Mutations in a minibinder against an alphaproteobacterial D-alanyl-D-alanine carboxypeptidase

The starting design is an 81-residue minibinder that lays its first two helices, and the loop between them, against a D-alanyl-D-alanine carboxypeptidase from Alphaproteobacteria. All structures and binding effects described here are computed predictions, and none has been measured.

Target sequence: MNEYRKRVKKLEEIGRIRLSRNFWLREFLHSEIAAVHGITNKPDDLELAVAAGSRLCKELLEPLHQTFGSVRIRSGYRSWELNALGHRLGLGCASNEKNRAAHIWDRRDVEGRMGATACIVIPWFADYLEGGGDWRAMASWLYDHIPFASVTFFQRLGAFNLQWREEPERTVRSWRQPKGKLVLGDSLYPSSVRKAYSQFPPFCG

Starting binder sequence: DEEEAQKFFKSAFIALKQSVDDDEYSMRTLKGALKYARKNGFDGKLILKFLEKYAEEVKDYPELYAQAKKLVEEYKKLYGS

The two are predicted to dock like this:
Amino acid sequence: MNEYRKRVKKLEEIGRIRLSRNFWLREFLHSEIAAVHGITNKPDDLELAVAAGSRLCKELLEPLHQTFGSVRIRSGYRSWELNALGHRLGLGCASNEKNRAAHIWDRRDVEGRMGATACIVIPWFADYLEGGGDWRAMASWLYDHIPFASVTFFQRLGAFNLQWREEPERTVRSWRQPKGKLVLGDSLYPSSVRKAYSQFPPFCG
Amino acid sequence: DEEEAQKFFKSAFIALKQSVDDDEYSMRTLKGALKYARKNGFDGKLILKFLEKYAEEVKDYPELYAQAKKLVEEYKKLYGS
């Protein structure tokens, strides 16, 4: 058995680690790009990856799952090696330093904070937007119900990056209109925006 | 070499399929891939074929498709028909 096959078998073993009631580590480890380049996307520090990933799942993803149903993982954990490759190839990955405590779950950021990011799609929310709903309703719901550090909304499917991190800054960014960073307390939480999520399923967290 | 170029285009296309959630992000990713391929001297006909594949992938996204078609016409002038 060659070294690559040994690493793949080890990855399968650790992928059985359960991060929360509805989420296993394997759901965050898949990467087609890693496979093309013979990289296993295995955490360098499994203990830290599991700790950060468990907080992301338990504190952010489980409430979303219980409230809205299905949560699909578009991207999750990237190892130091995989993220460096994606960045070097110009394929839309931020640098390893920017991805500490974000997509690279097993590296603390420059301030020593643990964190984990995943990009997700919630079919219920995608349907809500397709029906003419305001994406800021979800931003307001997230703000009121879960302790996210950062969220970034993308233009389609209602896809968003969602980060758990120690010492959360509670930042909201958007590629949808209005674009950019949204300031908590005035533009993001007018009374009309909070009322907009009144048609969401009751919070189940 | 040829093997390295094929790995690159395969992984670049994977990244681009995932990028269509956002027009600006997708176009930046495409331009990054084209820049990398040209800087590394990859065959221009392979670059054009890759760009045409992207254009077909985004045909249902009007803004991306319009920009992709414009790039296809530019690259056809550079590398063939």

On the binder's first helix, Lys7, Lys10 and Ile14 cover target Glu32, Ile33 and Val36, while Ser11 hydrogen bonds to target His37. Binder Phe8 and Tyr36 rest on target Leu89, and binder Ala15 and Thr29 on target Leu91. Binder residues 20 to 24 meet a more polar patch formed by target Arg74, Gln155, Arg156 and Trp175. Each variant is built on and compared with the reference, meaning the best design so far.

D23P/Y25F, near the start of the second helix, is expected to be a weaker binder. Binder Asp23 hydrogen bonds to target Gln155 and forms a salt bridge with target Arg156, whereas proline only grazes Gln155. Phe25 stays against target Gly92 but cannot hydrogen bond to its backbone as tyrosine does. The proline gives up more and is the likelier cause, though this variant cannot separate the two.

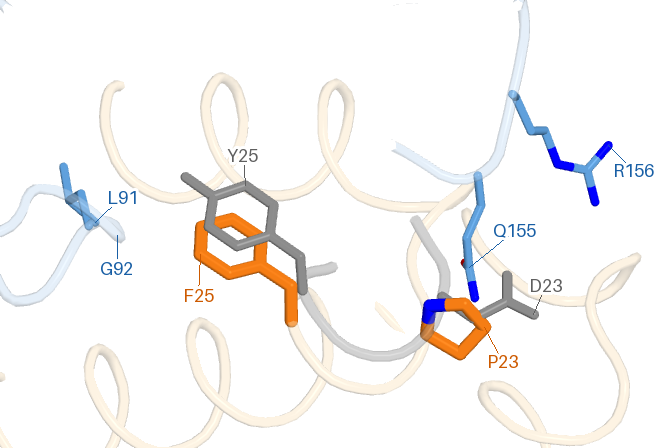
D23P/Y25F near target Leu91, Gly92, Gln155 and Arg156, with old side chains in gray, new ones in orange and target residues in blue. Dashes in these pictures mark polar contacts in a single prediction; some don't hold up in repeat predictions, and the text doesn't count them.

With S11R, in the first helix, predicted affinity is far lower. The small serine fits against target Ile33 and His37, and with arginine the binder can no longer be placed reliably on the target. There is probably too little room here for a long, charged side chain.

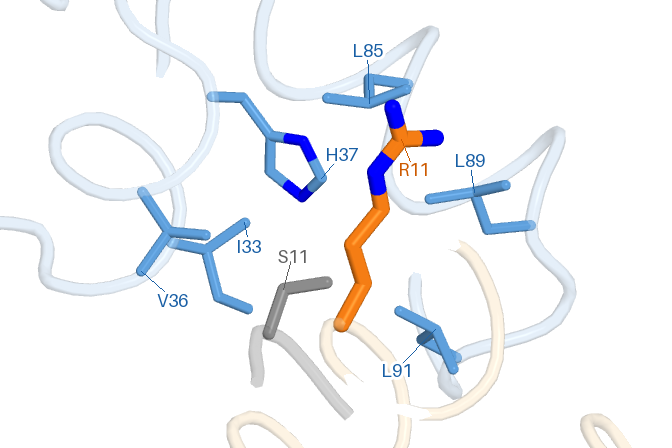
S11R among target Ile33, Val36, His37 and nearby leucines.

A33G, in the second helix, is predicted to be harmless but brings no gain, so it is not kept. Alanine only brushes target Gly90 and Leu91, and glycine touches the same loop just as lightly, suggesting that the methyl group contributes little.

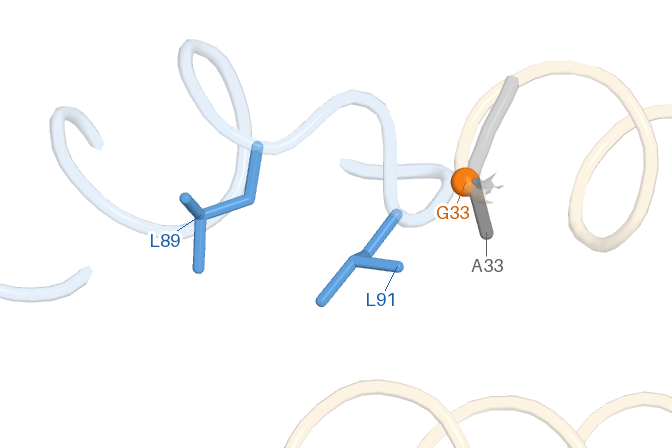
A33G beside target Leu89 and Leu91.

Y36E, a turn further along, is expected to reduce affinity. Both side chains lie against target Leu89, so the contacts alone do not explain the difference. An aromatic ring is plausibly a better cover for leucine than a side chain ending in a carboxylate.

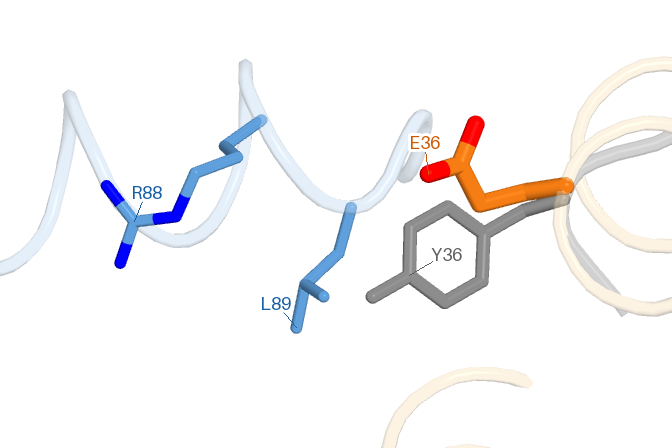
Y36E beside target Arg88 and Leu89.

T29K, also in the second helix, leaves predicted affinity about the same and is not carried forward. Threonine's packing against target Leu91 gives way to a glancing contact with Gly92. Elsewhere, binder Gln18 gains hydrogen bonds to target Glu32 and Arg74, while binder Val20 and Asp21 lose polar contacts with target Arg74, Gln155 and Arg156. These shifts may roughly cancel.

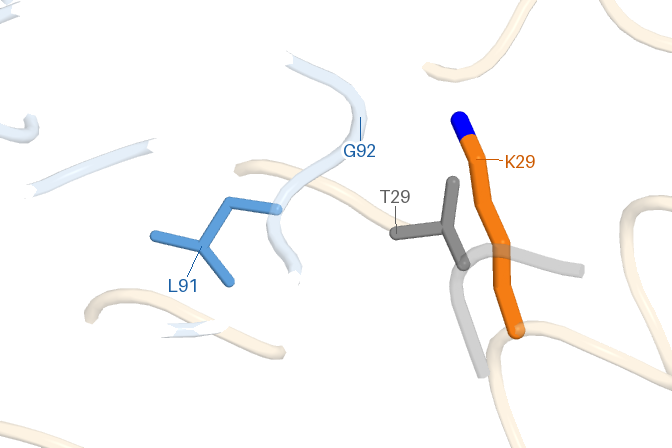
T29K next to target Leu91 and Gly92.

Q18N/Y25F is predicted to be neutral, and the reference stands. In the first helix, residue 18 makes only marginal contact with target Arg74 as either glutamine or asparagine. Phe25 again gives up the hydrogen bond to target Gly92, which hints that this bond is dispensable.

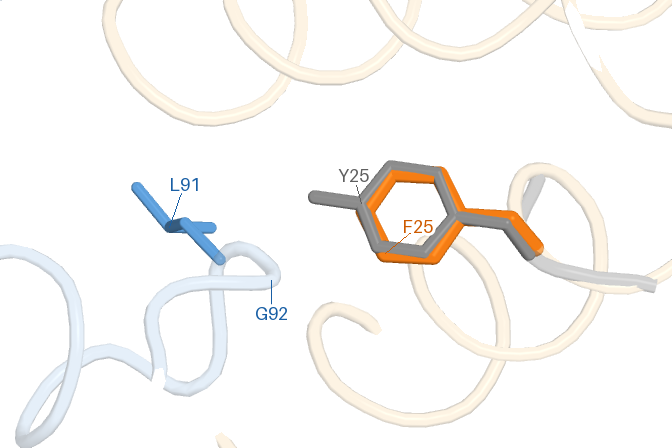
The Y25F mutation of Q18N/Y25F, with target Leu91 and Gly92.

F8V, in the first helix, is expected to bind about as well as the reference and is not adopted. Valine preserves phenylalanine's contact with target Leu89, so a smaller hydrophobic side chain seems sufficient.

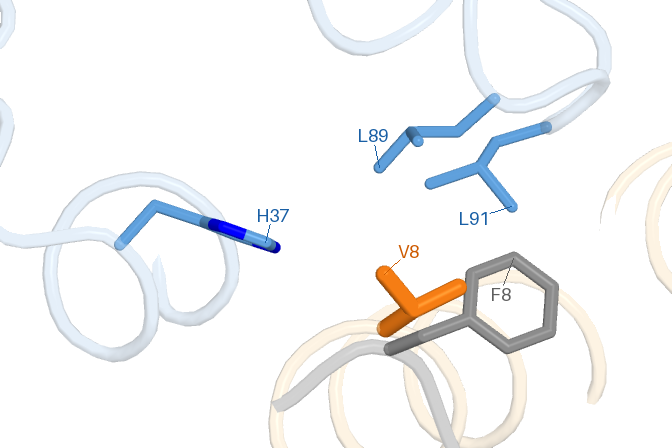
F8V with target His37, Leu89 and Leu91.

F8N is expected to be a far weaker binder. Where phenylalanine sits against target Leu89, asparagine yields no dependable model of the complex. Since the similarly sized valine is tolerated, the likely problem is a polar amide facing a hydrophobic surface.

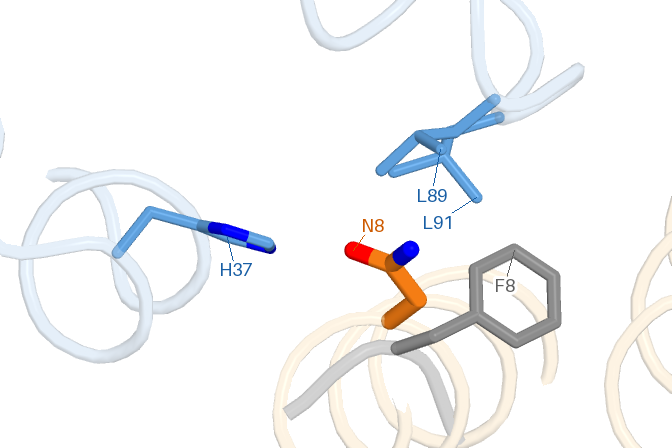
F8N with target His37, Leu89 and Leu91.

Y25F alone is predicted to be harmless, with no gain to carry forward. The ring still lies on target Gly92, and only the hydroxyl's hydrogen bond disappears. This points to the proline as the costly part of D23P/Y25F.

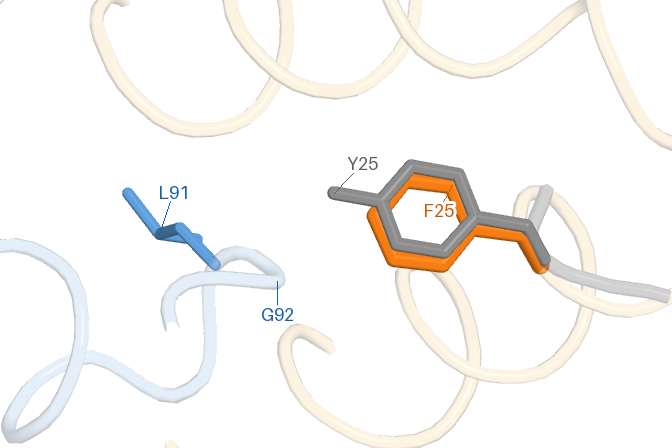
Y25F beside target Leu91 and Gly92.

For D1S/Y25Q, predicted affinity is essentially unchanged, and neither mutation is kept. The binder's first residue has no lasting contact with the target in either form. Gln25 loses tyrosine's hold on target Gly92 and finds no stable replacement, while binder residues 18 to 21 shift as they do in T29K. Even the ring at position 25 appears to be optional.

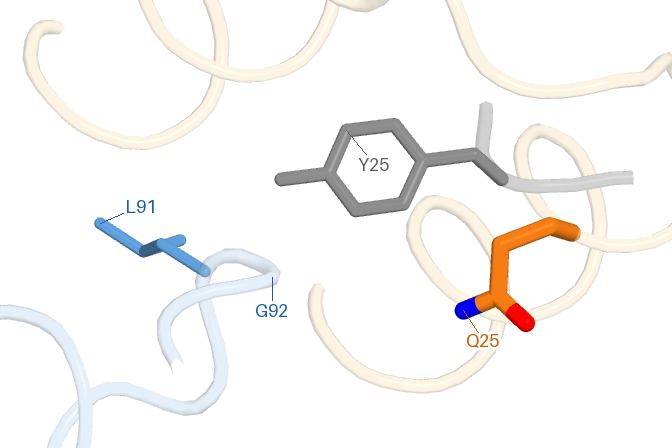
The Y25Q mutation of D1S/Y25Q, with target Leu91 and Gly92.

Y25K is expected to enhance affinity and becomes the reference. Lysine leaves target Gly92 and lies against target Phe154, an aromatic surface that can suit its long aliphatic chain and positive charge. Binder Asp21 also gains packing against target Phe154 and Leu157, and the backbone of binder Gln18 hydrogen bonds to target Arg74. The benefit may come from this whole region seating more closely.

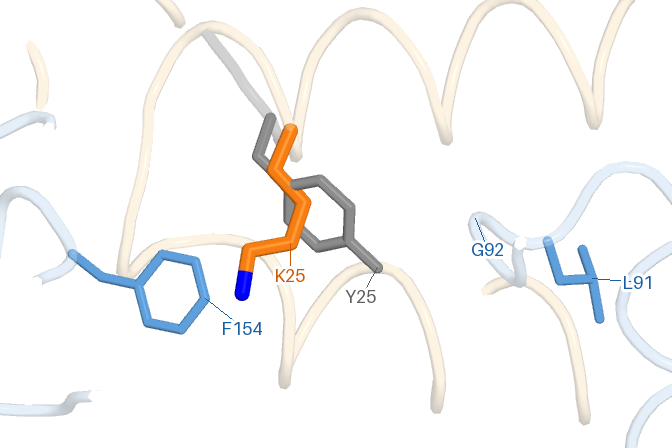
Y25K with target Leu91, Gly92 and Phe154.

Adding D22N, in the loop between the helices, is predicted to be helpful, and the reference is now D22N/Y25K. Aspartate touches target Gln155 and Trp175, whereas asparagine keeps only Trp175, and binder Lys25 loses its contact with target Phe154 in this model. The contacts do not account for the gain. One possibility is that a neutral amide is easier to bury against tryptophan and eases repulsion within the binder's acidic run from Asp21 to Glu24.

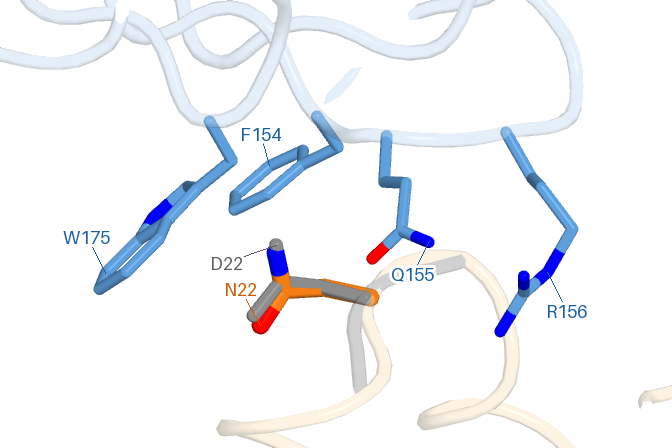
D22N with target Phe154, Gln155, Arg156 and Trp175.

With V20E/N40E, predicted affinity is higher, and both mutations join the reference. At the end of the first helix, Glu20 keeps the backbone hydrogen bond that valine makes to target Arg156. Residue 40, in the second helix, has no persistent target contact before or after. New packing appears between binder Lys7, Ala15 and Asp21 and target His37, Leu91 and Ala159, respectively. Extra negative charge may suit the arginines of this patch, but neither mutation can be credited alone.

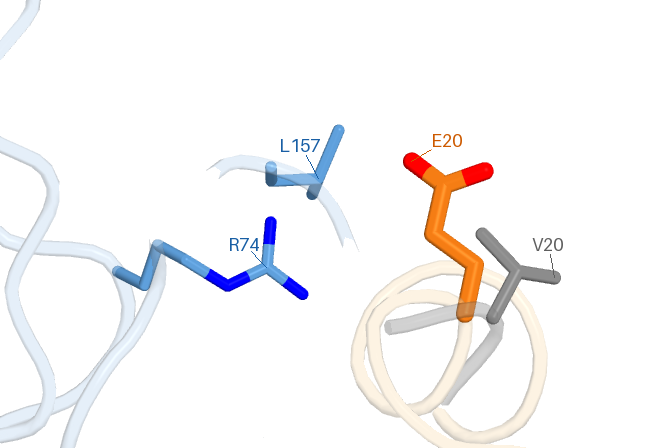
The V20E mutation of V20E/N40E, with target Arg74 and Leu157.

K7R, in the first helix, is predicted to make no real difference, so lysine stays. Both residues lie across target Val36 and His37, and either long, basic side chain seems to serve.

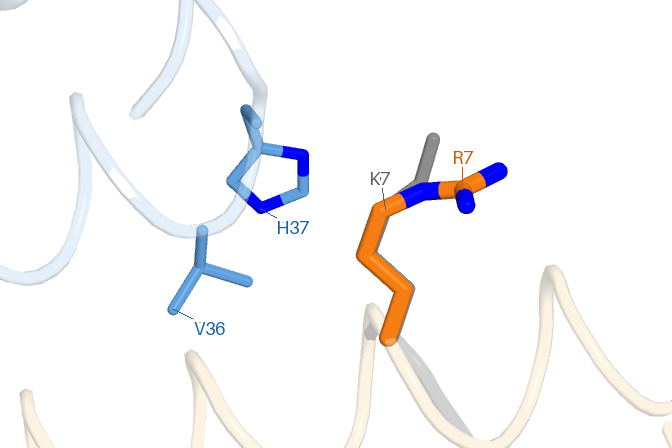
K7R beside target Val36 and His37.

Y61D, in a later binder loop, is predicted to be harmful. Tyrosine rests against target Arg156, and aspartate replaces that packing with a salt bridge. Backbone hydrogen bonds from binder Glu20 to target Arg156 and from binder Ala33 to target Gly90 are lost as well. The new charge pair apparently does not repay these losses, perhaps because the arginine already has an acidic partner in binder Asp23.

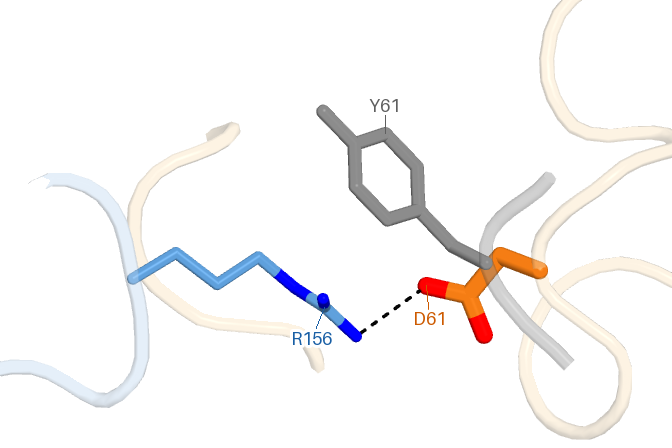
Y61D next to target Arg156.

I14L/A15E, in the first helix, is expected to reduce affinity. Leucine retains isoleucine's contacts with target Glu32 and Ile33, while Glu15 reaches target Ile33 in addition to the Leu91 that alanine touches. Binder Ala33 loses its bond to target Gly90, and binder Tyr36 its contact with target Arg88. A carboxylate wedged between hydrophobic residues is the more plausible cause, but the mutations are not tested separately.

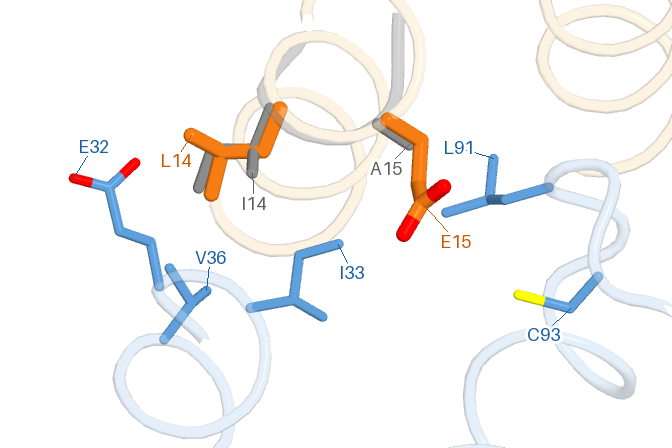
I14L/A15E with target Glu32, Ile33, Val36, Leu91 and Cys93.

S11F is expected to be a much weaker binder. Phenylalanine trades serine's hydrogen bond to target His37 for packing against target Ile33, His37, Leu85, Leu89 and Leu91. Meanwhile, binder Lys7, Ala33 and Tyr36 lose contacts with target Val36, Gly90 and Arg88, respectively. Taken with S11R, this suggests that a bulky residue here props the surfaces apart, however much it touches.

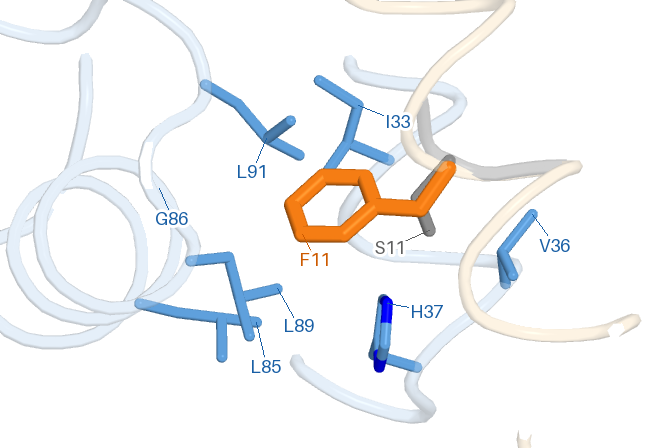
S11F among target Ile33, His37, Leu85, Leu89 and Leu91.

The best design overall is V20E/D22N/Y25K/N40E. It is expected to be a much stronger binder than the starting design, and its interface is modelled with confidence, with both Asn22 and Lys25 of the binder against target Phe154.

Final binder sequence: DEEEAQKFFKSAFIALKQSEDNDEKSMRTLKGALKYARKEGFDGKLILKFLEKYAEEVKDYPELYAQAKKLVEEYKKLYGS

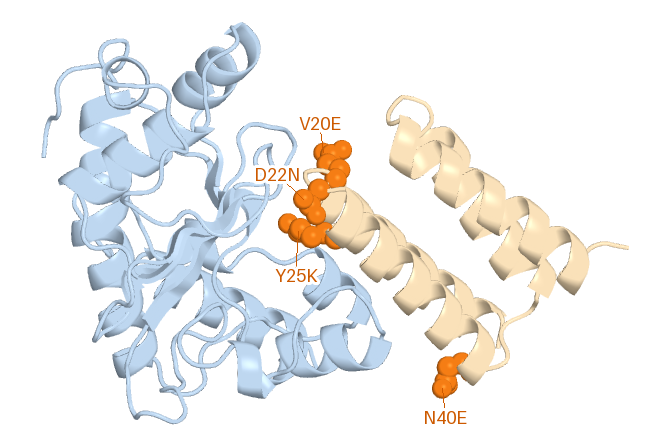
The final complex, with the target in pale blue, the binder in pale orange and the side chains of V20E/D22N/Y25K/N40E as orange spheres.

The predictions favor a binder that fits closely over two patches of this target. On the largely hydrophobic one, around target Ile33, Val36, Leu89 and Leu91, they favor a small residue at binder position 11 that can hydrogen bond to target His37, a hydrophobic one such as phenylalanine or valine at 8, and tyrosine over glutamate at 36. Binder Ile14 and Ala15 are best left as a pair, and either lysine or arginine suits position 7.

On the patch around target Arg74, Phe154, Gln155, Arg156 and Trp175, the favored designs keep binder Asp21 and Asp23 for their salt bridges and backbone hydrogen bonds, and Tyr61 to cover the target's Arg156. They also have a neutral amide at binder position 22, lysine at 25, and glutamates at 20 and 40 taken together. The predictions argue against bulk at 11, a polar amide at 8, acids in place of the tyrosines at 36 and 61, and probably proline at 23 and glutamate at 15.